Q: The target is a bacterial dTTP/UTP pyrophosphatase: MSRRLVLASASPRRRQLLGWLGVDFEVDPAAVDETQRPGEAPTDFVCRMATEKAKAVATRHPGAVVLAADTEVVLNGEALGKPGTRDRAAEMLSRLSGRTHQVLSAVAVGDGAALQTRLVRSEVRFSRLTPAAIAWYVETGEPLDKAGAYALQGRGAALVARVEGSPTGIIGLPLEETAALLAAAGVEVPWCR

The starting minibinder is: HLTEEEIAQKQYYVRLGKKAFKGNSDESIEDYENGEITKEELISQIKTAYKKFKDFIADKMSQ

In silico complex, binder last:
């Protein structure tokens, strides 16, 4: 009998991605402090965020499996975060232009008694971006609430020249790893039969 | 006559154009320093980035 699943995320992209696995789930977004600690490596940060989100939501759903995730865009060892403003988005896009950066996605799955976290690394290479391309993309508003100022599942796909790794991890929820963790946690996943 | 909002938007486009030029120029310089491109390629890439910057500014400053 399949365990009840709760997605601890407000992200429409993660909701859509999880739906592709053919599982039933509820949504209950986490509310945690997402501030990177001084000196915290981006890999530790993204894993800690996924874990803390899952733990926070698990307290509200005894007996359920909770799924949480976090995604960071890393250039030269620096997690870029979300720009929040047009100026910061243009700055981030200018820094990413023509370069390869890492996308780190962490997925935490479990309940209050047991939680497993998985880190998925991918690489993304941007085309060289003209000022016109940056201005066009920033004006859509899409980059403002996205790590690294872009979304692969959206208009930002046009900025990307190459990817290596998990395409769904780059979007925000690495589905191969998520499916395995859900199945191990007792959630029925048709994909894993 | 330009409104305060229109002036701010034009200033924003100047800042954006400068950032894009700097980002692409810095990449070309780094590629040259790492031996990935020649000096001639570096100069060509910087000239191209500057042309894209000028064209962008000209477009955004027209009314």
């Amino acid at each position: 009998m399949s365990r009840r699943l709760v997605l601890a995320s407000a992200s429409p992209r993660r909701r859509q991605l999880l739906g592709w696995l053919g599982v039933d789930f509820e949504v209950d977004p986490a509310a945690v402090d997402e501030t990177q600690r001084p000196g915290e490596a981006p890999t530790d940060f993204v894993c800690r965020m996924a874990t803390e989100k899952a733990k926070a939501v698990a307290t509200r759903h005894p007996g359920a499996v909770v799924l949480a995730a976090d995604t960071e865009v890393v250039l030269n060892g620096e997690a870029l975060g979300k720009p929040g403003t047009r100026d910061r988005a243009a700055e981030m896009l200018s820094r990413l232009s023509g370069r390869t950066h890492q996308v780190l996605s962490a997925v935490a799955v479990g309940d209050g008694a047991a939680l497993q976290t998985r880190l998925v690394r991918s690489e993304v290479r941007f085309s060289r971006l003209t000022p016109a391309a940056i201005a066009w993309y920033v004006e859509t508003g899409e980059p403002l609430d996205k790590a690294g100022a872009y979304a692969l599942q959206g208009r930002g796909a046009a900025l990307v020249a190459r990817v290596e790794g998990s395409p769904t991890g780059i979007i925000g929820l690495p589905l191969e790893e998520t499916a395995a963790l859900l199945a191990a946690a007792g959630v029925e996943v048709p994909w894993c039969r | 006559h330009l409104t305060e909002e229109e002036i701010a938007q034009k200033q924003y486009y100047v800042r954006l154009g400068k950032k894009a030029f700097k980002g692409n120029s810095d990449e070309s310089i780094e590629d040259y320093e790492n031996g990935e491109i020649t000096k001639e390629e570096l100069i060509s890439q910087i000239k191209t980035a500057y042309k894209k910057f000028k064209d962008f500014i000209a477009d955004k400053m027209s009314q």

A: Every structure and binding outcome here is a computed prediction, not a measurement.

Q: The first mutant changes binder Leu16 to Asp and Gln45 to Leu. Leu16 rests against target Ala90, Pro131, Ile134 and Ala135, while Gln45 hydrogen-bonds to target Arg128. Is predicted binding up, down or flat?

A: Far down, with no reliable placement on the target, so the start remains the reference, the best design so far. Burying a charge in a nonpolar patch is probably costly, though the edits are not separated.

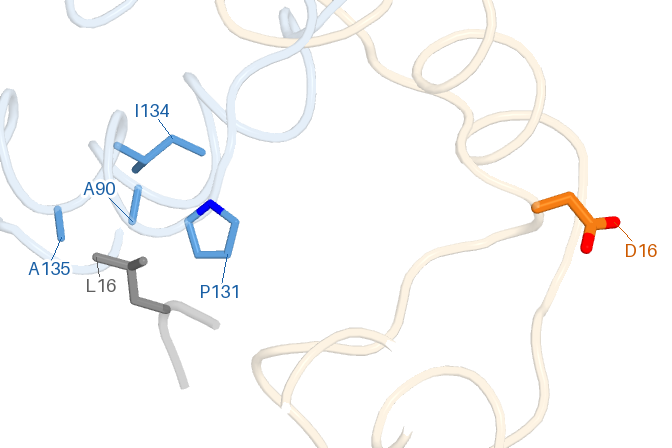
Leu16 to Asp on the earlier pose, with the old side chain gray, the new orange, and target Ala90, Pro131, Ile134 and Ala135 blue. Throughout, dashed lines are the polar contacts of just the one model drawn; the text counts only contacts that most of the models share.

Q: Binder Ser28 and Gln45 both hydrogen-bond to target Arg128. With Ser28 to Trp and Gln45 to Trp, is modelled binding more or less avid?

A: Much less avid, and the pose is uncertain. Two bulky rings may be hard to fit where smaller polar groups meet the arginine.

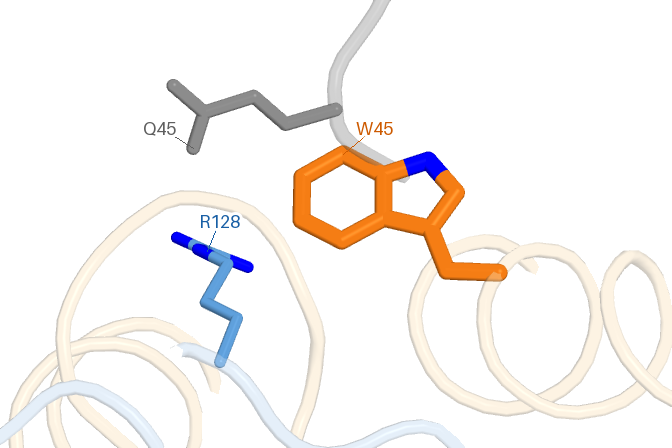
Gln45 to Trp on the earlier pose, beside target Arg128.

Q: Tyr12, in the binder's first helix, lies against target Arg86 and Asp87. Does Tyr12 to Trp at least match the reference?

A: No, it is predicted to fall far short, with no dependable pose. The larger ring may not fit this spot.

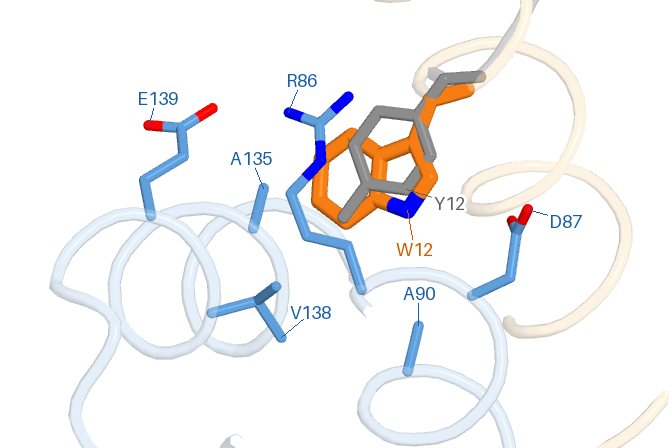
Tyr12 to Trp on the earlier pose, among target Arg86, Asp87, Val138 and Glu139.

Q: Phe53, in the binder's second helix, grazes target Pro131. Does Phe53 to Met weaken binding?

A: It is predicted to strengthen it, in fact, and this mutant becomes the reference. Methionine also only grazes Pro131, so the contacts do not explain the gain.

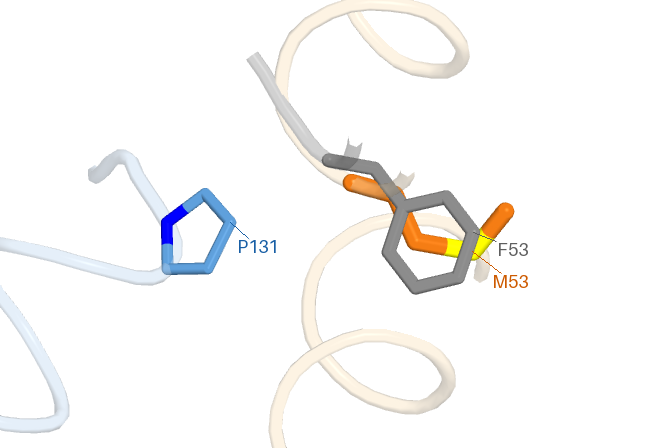
Phe53 to Met near target Pro131.

Q: Binder Glu27 touches target Gly98 and Arg99 and forms a salt bridge with Arg128. Claim: Glu27 to Ala binds better. Agree or disagree?

A: Agree, far better by prediction, and the edit is kept. Ala27 retains the Gly98 contact, and target Arg128 now pairs with binder Asp31 while losing its packing against binder Asn24. Trimming the glutamate may free the arginine for a better arrangement.

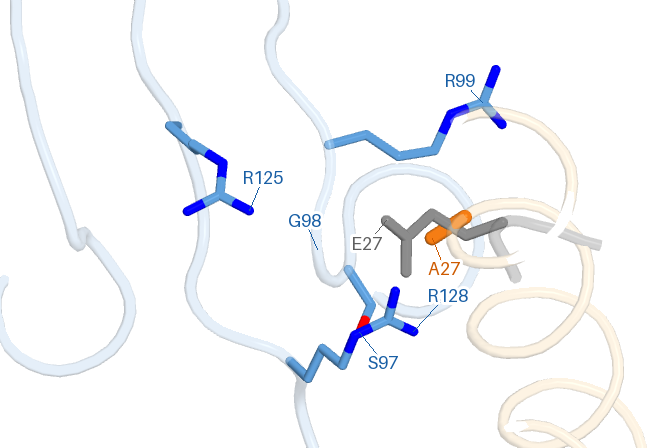
Glu27 to Ala with target Gly98, Arg99 and Arg128.

Q: Next come binder Tyr12 to Glu and Phe56 to Ile. The tyrosine meets target Arg86 and Asp87, and the phenylalanine covers target Pro131, Ala132 and Ala135. How would you describe the impact?

A: Strongly negative in the prediction, with no trustworthy pose. Removing both rings probably strips packing from two parts of the interface, though neither edit can be blamed alone.

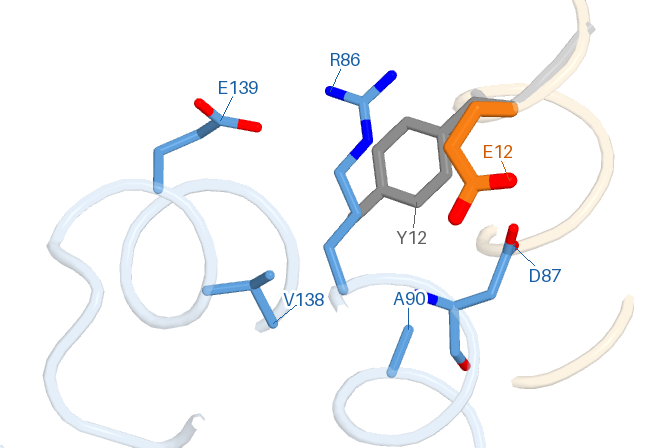
Tyr12 to Glu on the earlier pose, near target Arg86 and Asp87.

Q: Binder Asp26 only brushes target Arg99. After Asp26 to Asn, is binding up, down or flat?

A: Flat, as computed, so the reference stands. A hydrogen bond involving the backbone forms with Arg99, but apparently adds little at this edge of the site.

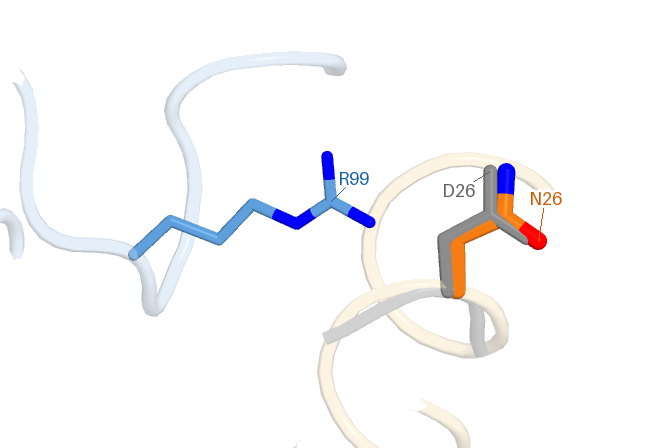
Asp26 to Asn beside target Arg99.

Q: Binder Lys19 makes a salt bridge with target Asp87, hydrogen-bonds to its backbone and leans on target Glu91. Does Lys19 to Arg bind more or less avidly?

A: About equally in the model, and lysine stays. Arginine drops the backbone bond but keeps the salt bridge and the Glu91 contact, suggesting that either positive side chain serves.

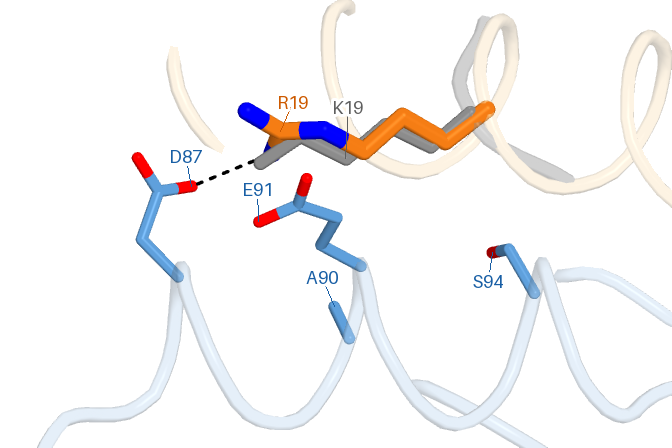
Lys19 to Arg with target Asp87, Ala90, Glu91 and Ser94.

Q: Binder Leu16 sits among target Ala90, Pro131, Ile134 and Ala135, and binder Ser28 hydrogen-bonds to target Arg128. Does Leu16 to Val with Ser28 to Gln clear the bar set by the reference?

A: No, its predicted binding falls short. Valine reaches only Ile134 and Ala135, glutamine hardly meets Arg128, and binder Asp31 loses its salt bridge. An underfilled patch and a disturbed arginine could both contribute.

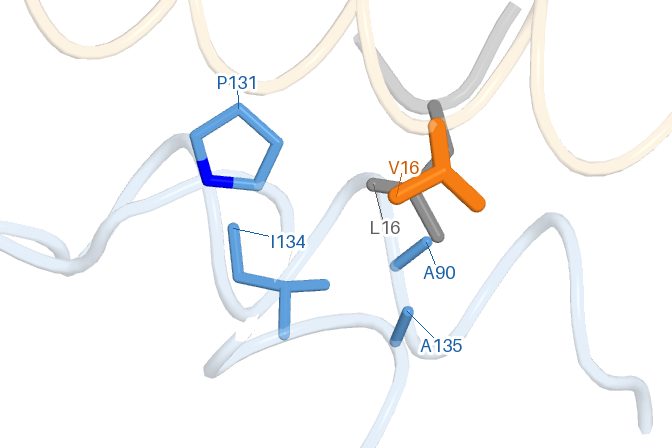
Leu16 to Val among target Ala90, Pro131, Ile134 and Ala135.

Q: Binder Phe56 spans target Pro131, Ala132 and Ala135. Does Phe56 to Leu make a weaker binder?

A: Yes, a weaker one is predicted. Leucine loses Ala135, and a new contact between binder Lys52 and target Pro131 does not make up for it. The broad ring seems to cover this surface better.

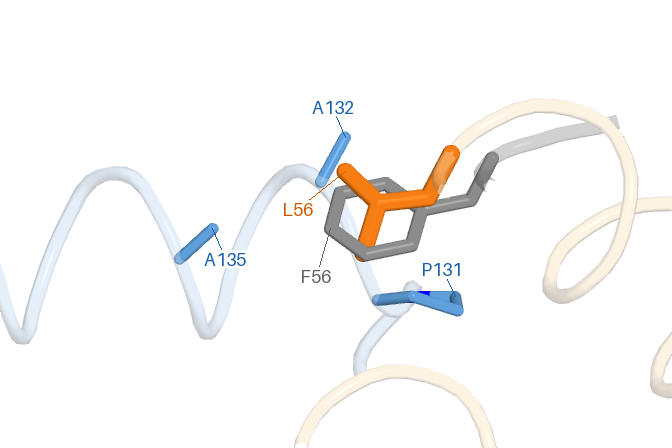
Phe56 to Leu against target Pro131, Ala132 and Ala135.

Q: Binder Lys19 pairs with target Asp87, and binder Ser28 bonds to target Arg128. Suppose I claim that Lys19 to Tyr with Ser28 to Asp improves binding. Do you agree?

A: I disagree; it is modelled as worse. Asp28 gains a salt bridge to Arg128, and Tyr19 meets target Ala90, Glu91 and Ser94. However, the Asp87 bridge goes, as do backbone hydrogen bonds at binder Ala20 and Asn24, and these losses may outweigh the gains.

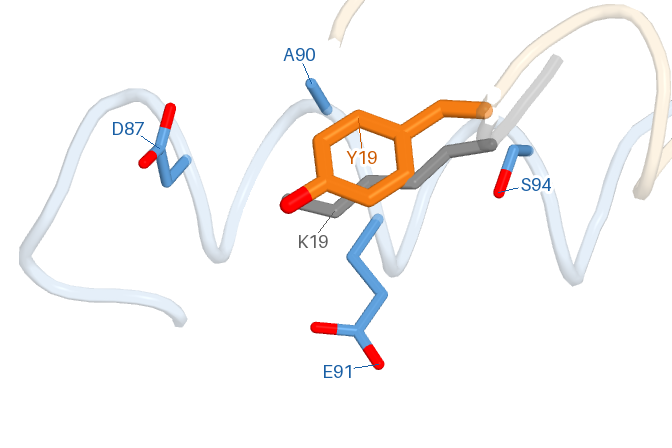
Lys19 to Tyr with target Asp87, Ala90, Glu91 and Ser94.

Q: Binder Tyr12 contacts target Arg86 and Asp87, and binder Lys52 contacts target Thr130. What is the impact of Tyr12 to Phe with Lys52 to Glu?

A: Positive, the prediction says, and both edits join the reference. Phe12 keeps the same partners, so the hydroxyl looks dispensable, while Glu52 shifts to target Pro131. The contacts do not reveal which edit brings the gain.

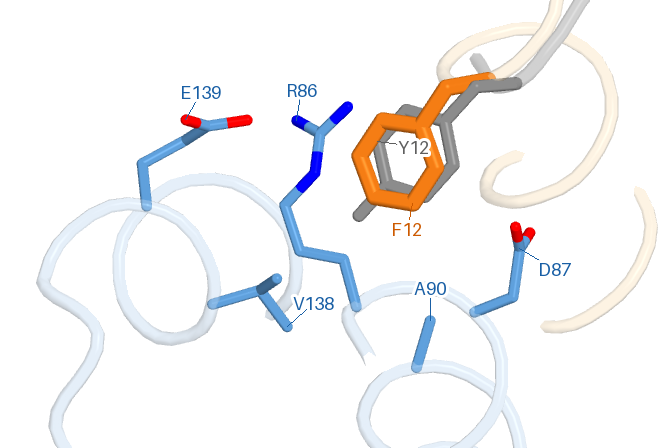
Tyr12 to Phe near target Arg86, Asp87, Val138 and Glu139.

Q: Binder Asn24 hydrogen-bonds to target Ser97 and the backbone of target Leu129. Up, down or flat for Asn24 to Trp?

A: Predicted binding is flat, so asparagine stays. Tryptophan lies along the target loop at Arg128, Leu129 and Thr130. Binder Asp31 gains a salt bridge to target Arg125, while binder Lys19 loses its own. New packing may roughly repay the lost hydrogen bonds.

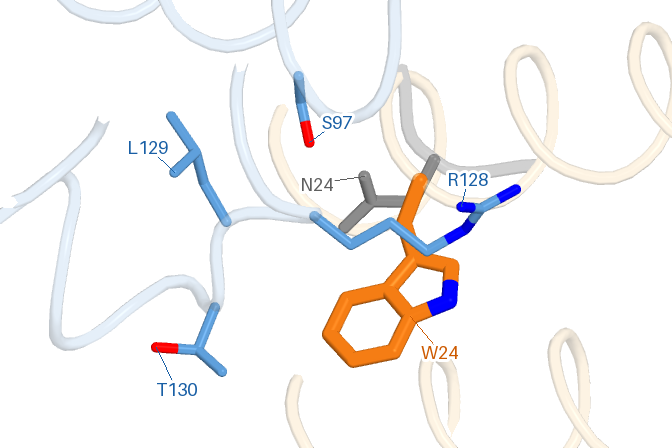
Asn24 to Trp beside target Ser97, Arg128, Leu129 and Thr130.

Q: Binder Asn24 therefore still holds target Ser97 and Leu129, while binder Ser28 now just skims target Arg128. Is binding more or less avid with Asn24 to Gly and Ser28 to Asp?

A: Far less avid by prediction, without a settled pose. Glycine offers neither side-chain hydrogen bonds nor replacement packing and may loosen the helix, although the aspartate could share the blame.

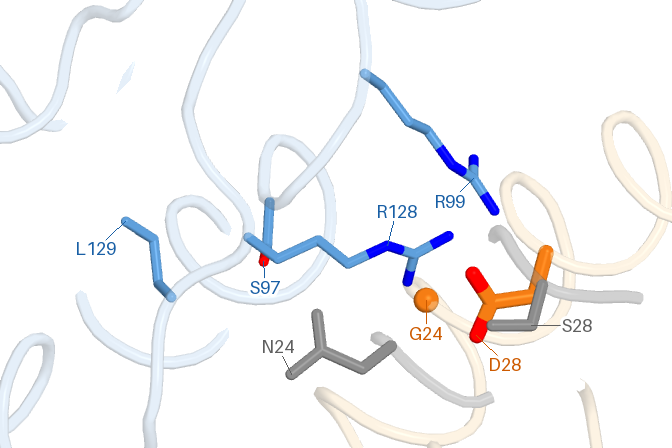
Asn24 to Gly and Ser28 to Asp on the earlier pose, with target Ser97, Arg99, Arg128 and Leu129.

Q: Binder Ala20 nestles against target Pro131 and makes a backbone hydrogen bond to target Ser94. Is Ala20 to Pro at least as good as the reference?

A: No, it is computed to be much worse, and no convincing pose emerges. Proline lacks the amide hydrogen that a helix relies on, so it probably distorts the main binding helix.

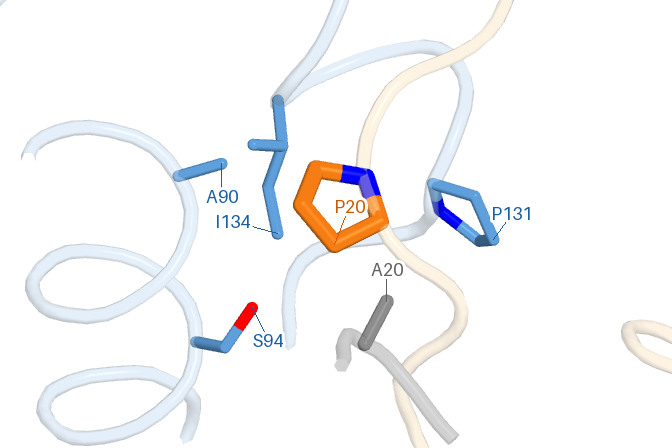
Ala20 to Pro on the earlier pose, among target Ala90, Ser94, Pro131 and Ile134.

Q: Binder Tyr13 lightly touches target Ala135 and Glu139, as binder Ser28 does target Arg128. Does Tyr13 to Asn with Ser28 to Trp weaken binding?

A: Yes, in the model it does. Trp28 settles against Arg128, but Asn13 has no lasting target contact and binder Glu52 leaves target Pro131. Losing one ring or accommodating the other might shift the fit.

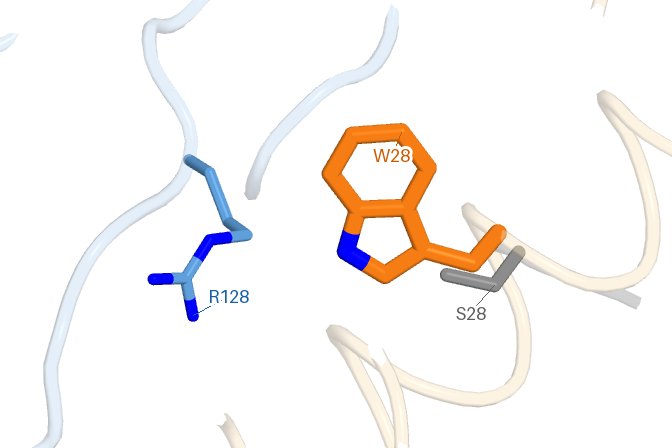
Ser28 to Trp beside target Arg128.

Q: Binder Phe12 rests on target Arg86 and Asp87. Claim: Phe12 to Glu beats the reference. Agree or disagree?

A: Disagree; predicted binding is worse. Glutamate forms a salt bridge with Arg86 but sits near the like charge of Asp87. Binder Gln9 loses its hydrogen bonds to target Arg86 and Glu139, and binder Lys19 its bridge to Asp87. A neutral ring seems to suit this mixed-charge spot better.

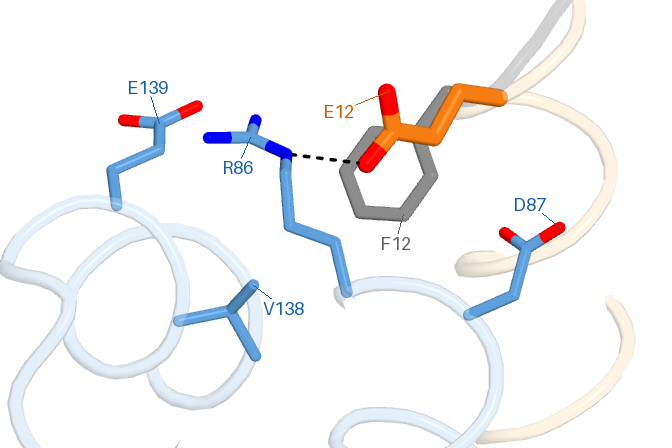
Phe12 to Glu with target Arg86, Asp87, Val138 and Glu139.

Q: In the current reference, binder Asp31 has no persistent contact with the target. What effect does Asp31 to Gly have?

A: A negligible one is expected, and the reference is unchanged. Glycine makes no steady contact either, so the interface probably has little to lose here.

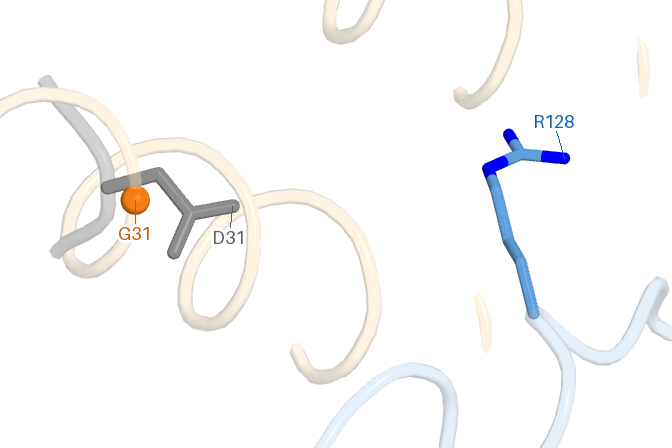
Asp31 to Gly near target Arg128.

Q: Which design is best overall?

A: The one carrying Tyr12 to Phe, Glu27 to Ala, Lys52 to Glu and Phe53 to Met. It has a confidently modelled interface and is predicted to bind far better than the start: HLTEEEIAQKQFYVRLGKKAFKGNSDASIEDYENGEITKEELISQIKTAYKEMKDFIADKMSQ

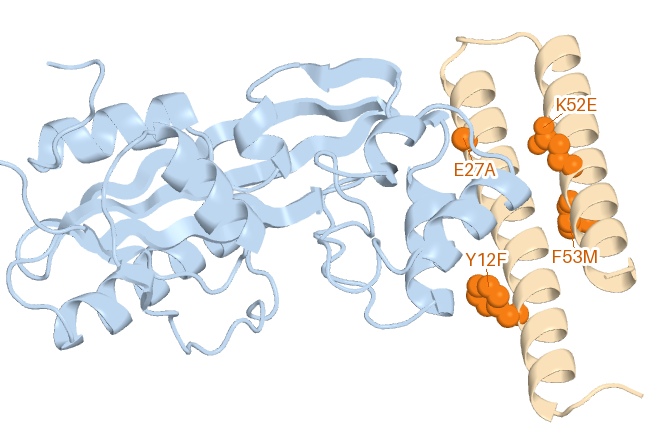
The final complex, with the target pale blue, the binder pale orange and side chains that differ from the start as orange spheres.

Q: What does this target want from a binder?

A: The predictions favor nonpolar cover for the target surface around Pro131 and Ala135, supplied by binder Leu16, a small Ala20 and the ring of Phe56. At binder position 12 they favor phenylalanine or tyrosine against target Arg86 and Asp87.

Polar contacts surround that core. Binder Arg15 and a positive residue at 19 pair with target Asp87, binder Glu30 pairs with target Arg99, and binder Gln9 bonds to target Arg86 and Glu139. Binder position 24 can offer either asparagine's hydrogen bonds or tryptophan's packing. Alanine is strongly preferred to glutamate at binder 27, and methionine is preferred to phenylalanine at 53 for reasons that remain unclear.

On the binder, the predictions disfavor proline at 20, tryptophan or glutamate at 12, and leucine at 56. Charging or shrinking Leu16, placing glycine at 24, and replacing Ser28 or Gln45 also look risky, though that evidence comes only from paired edits.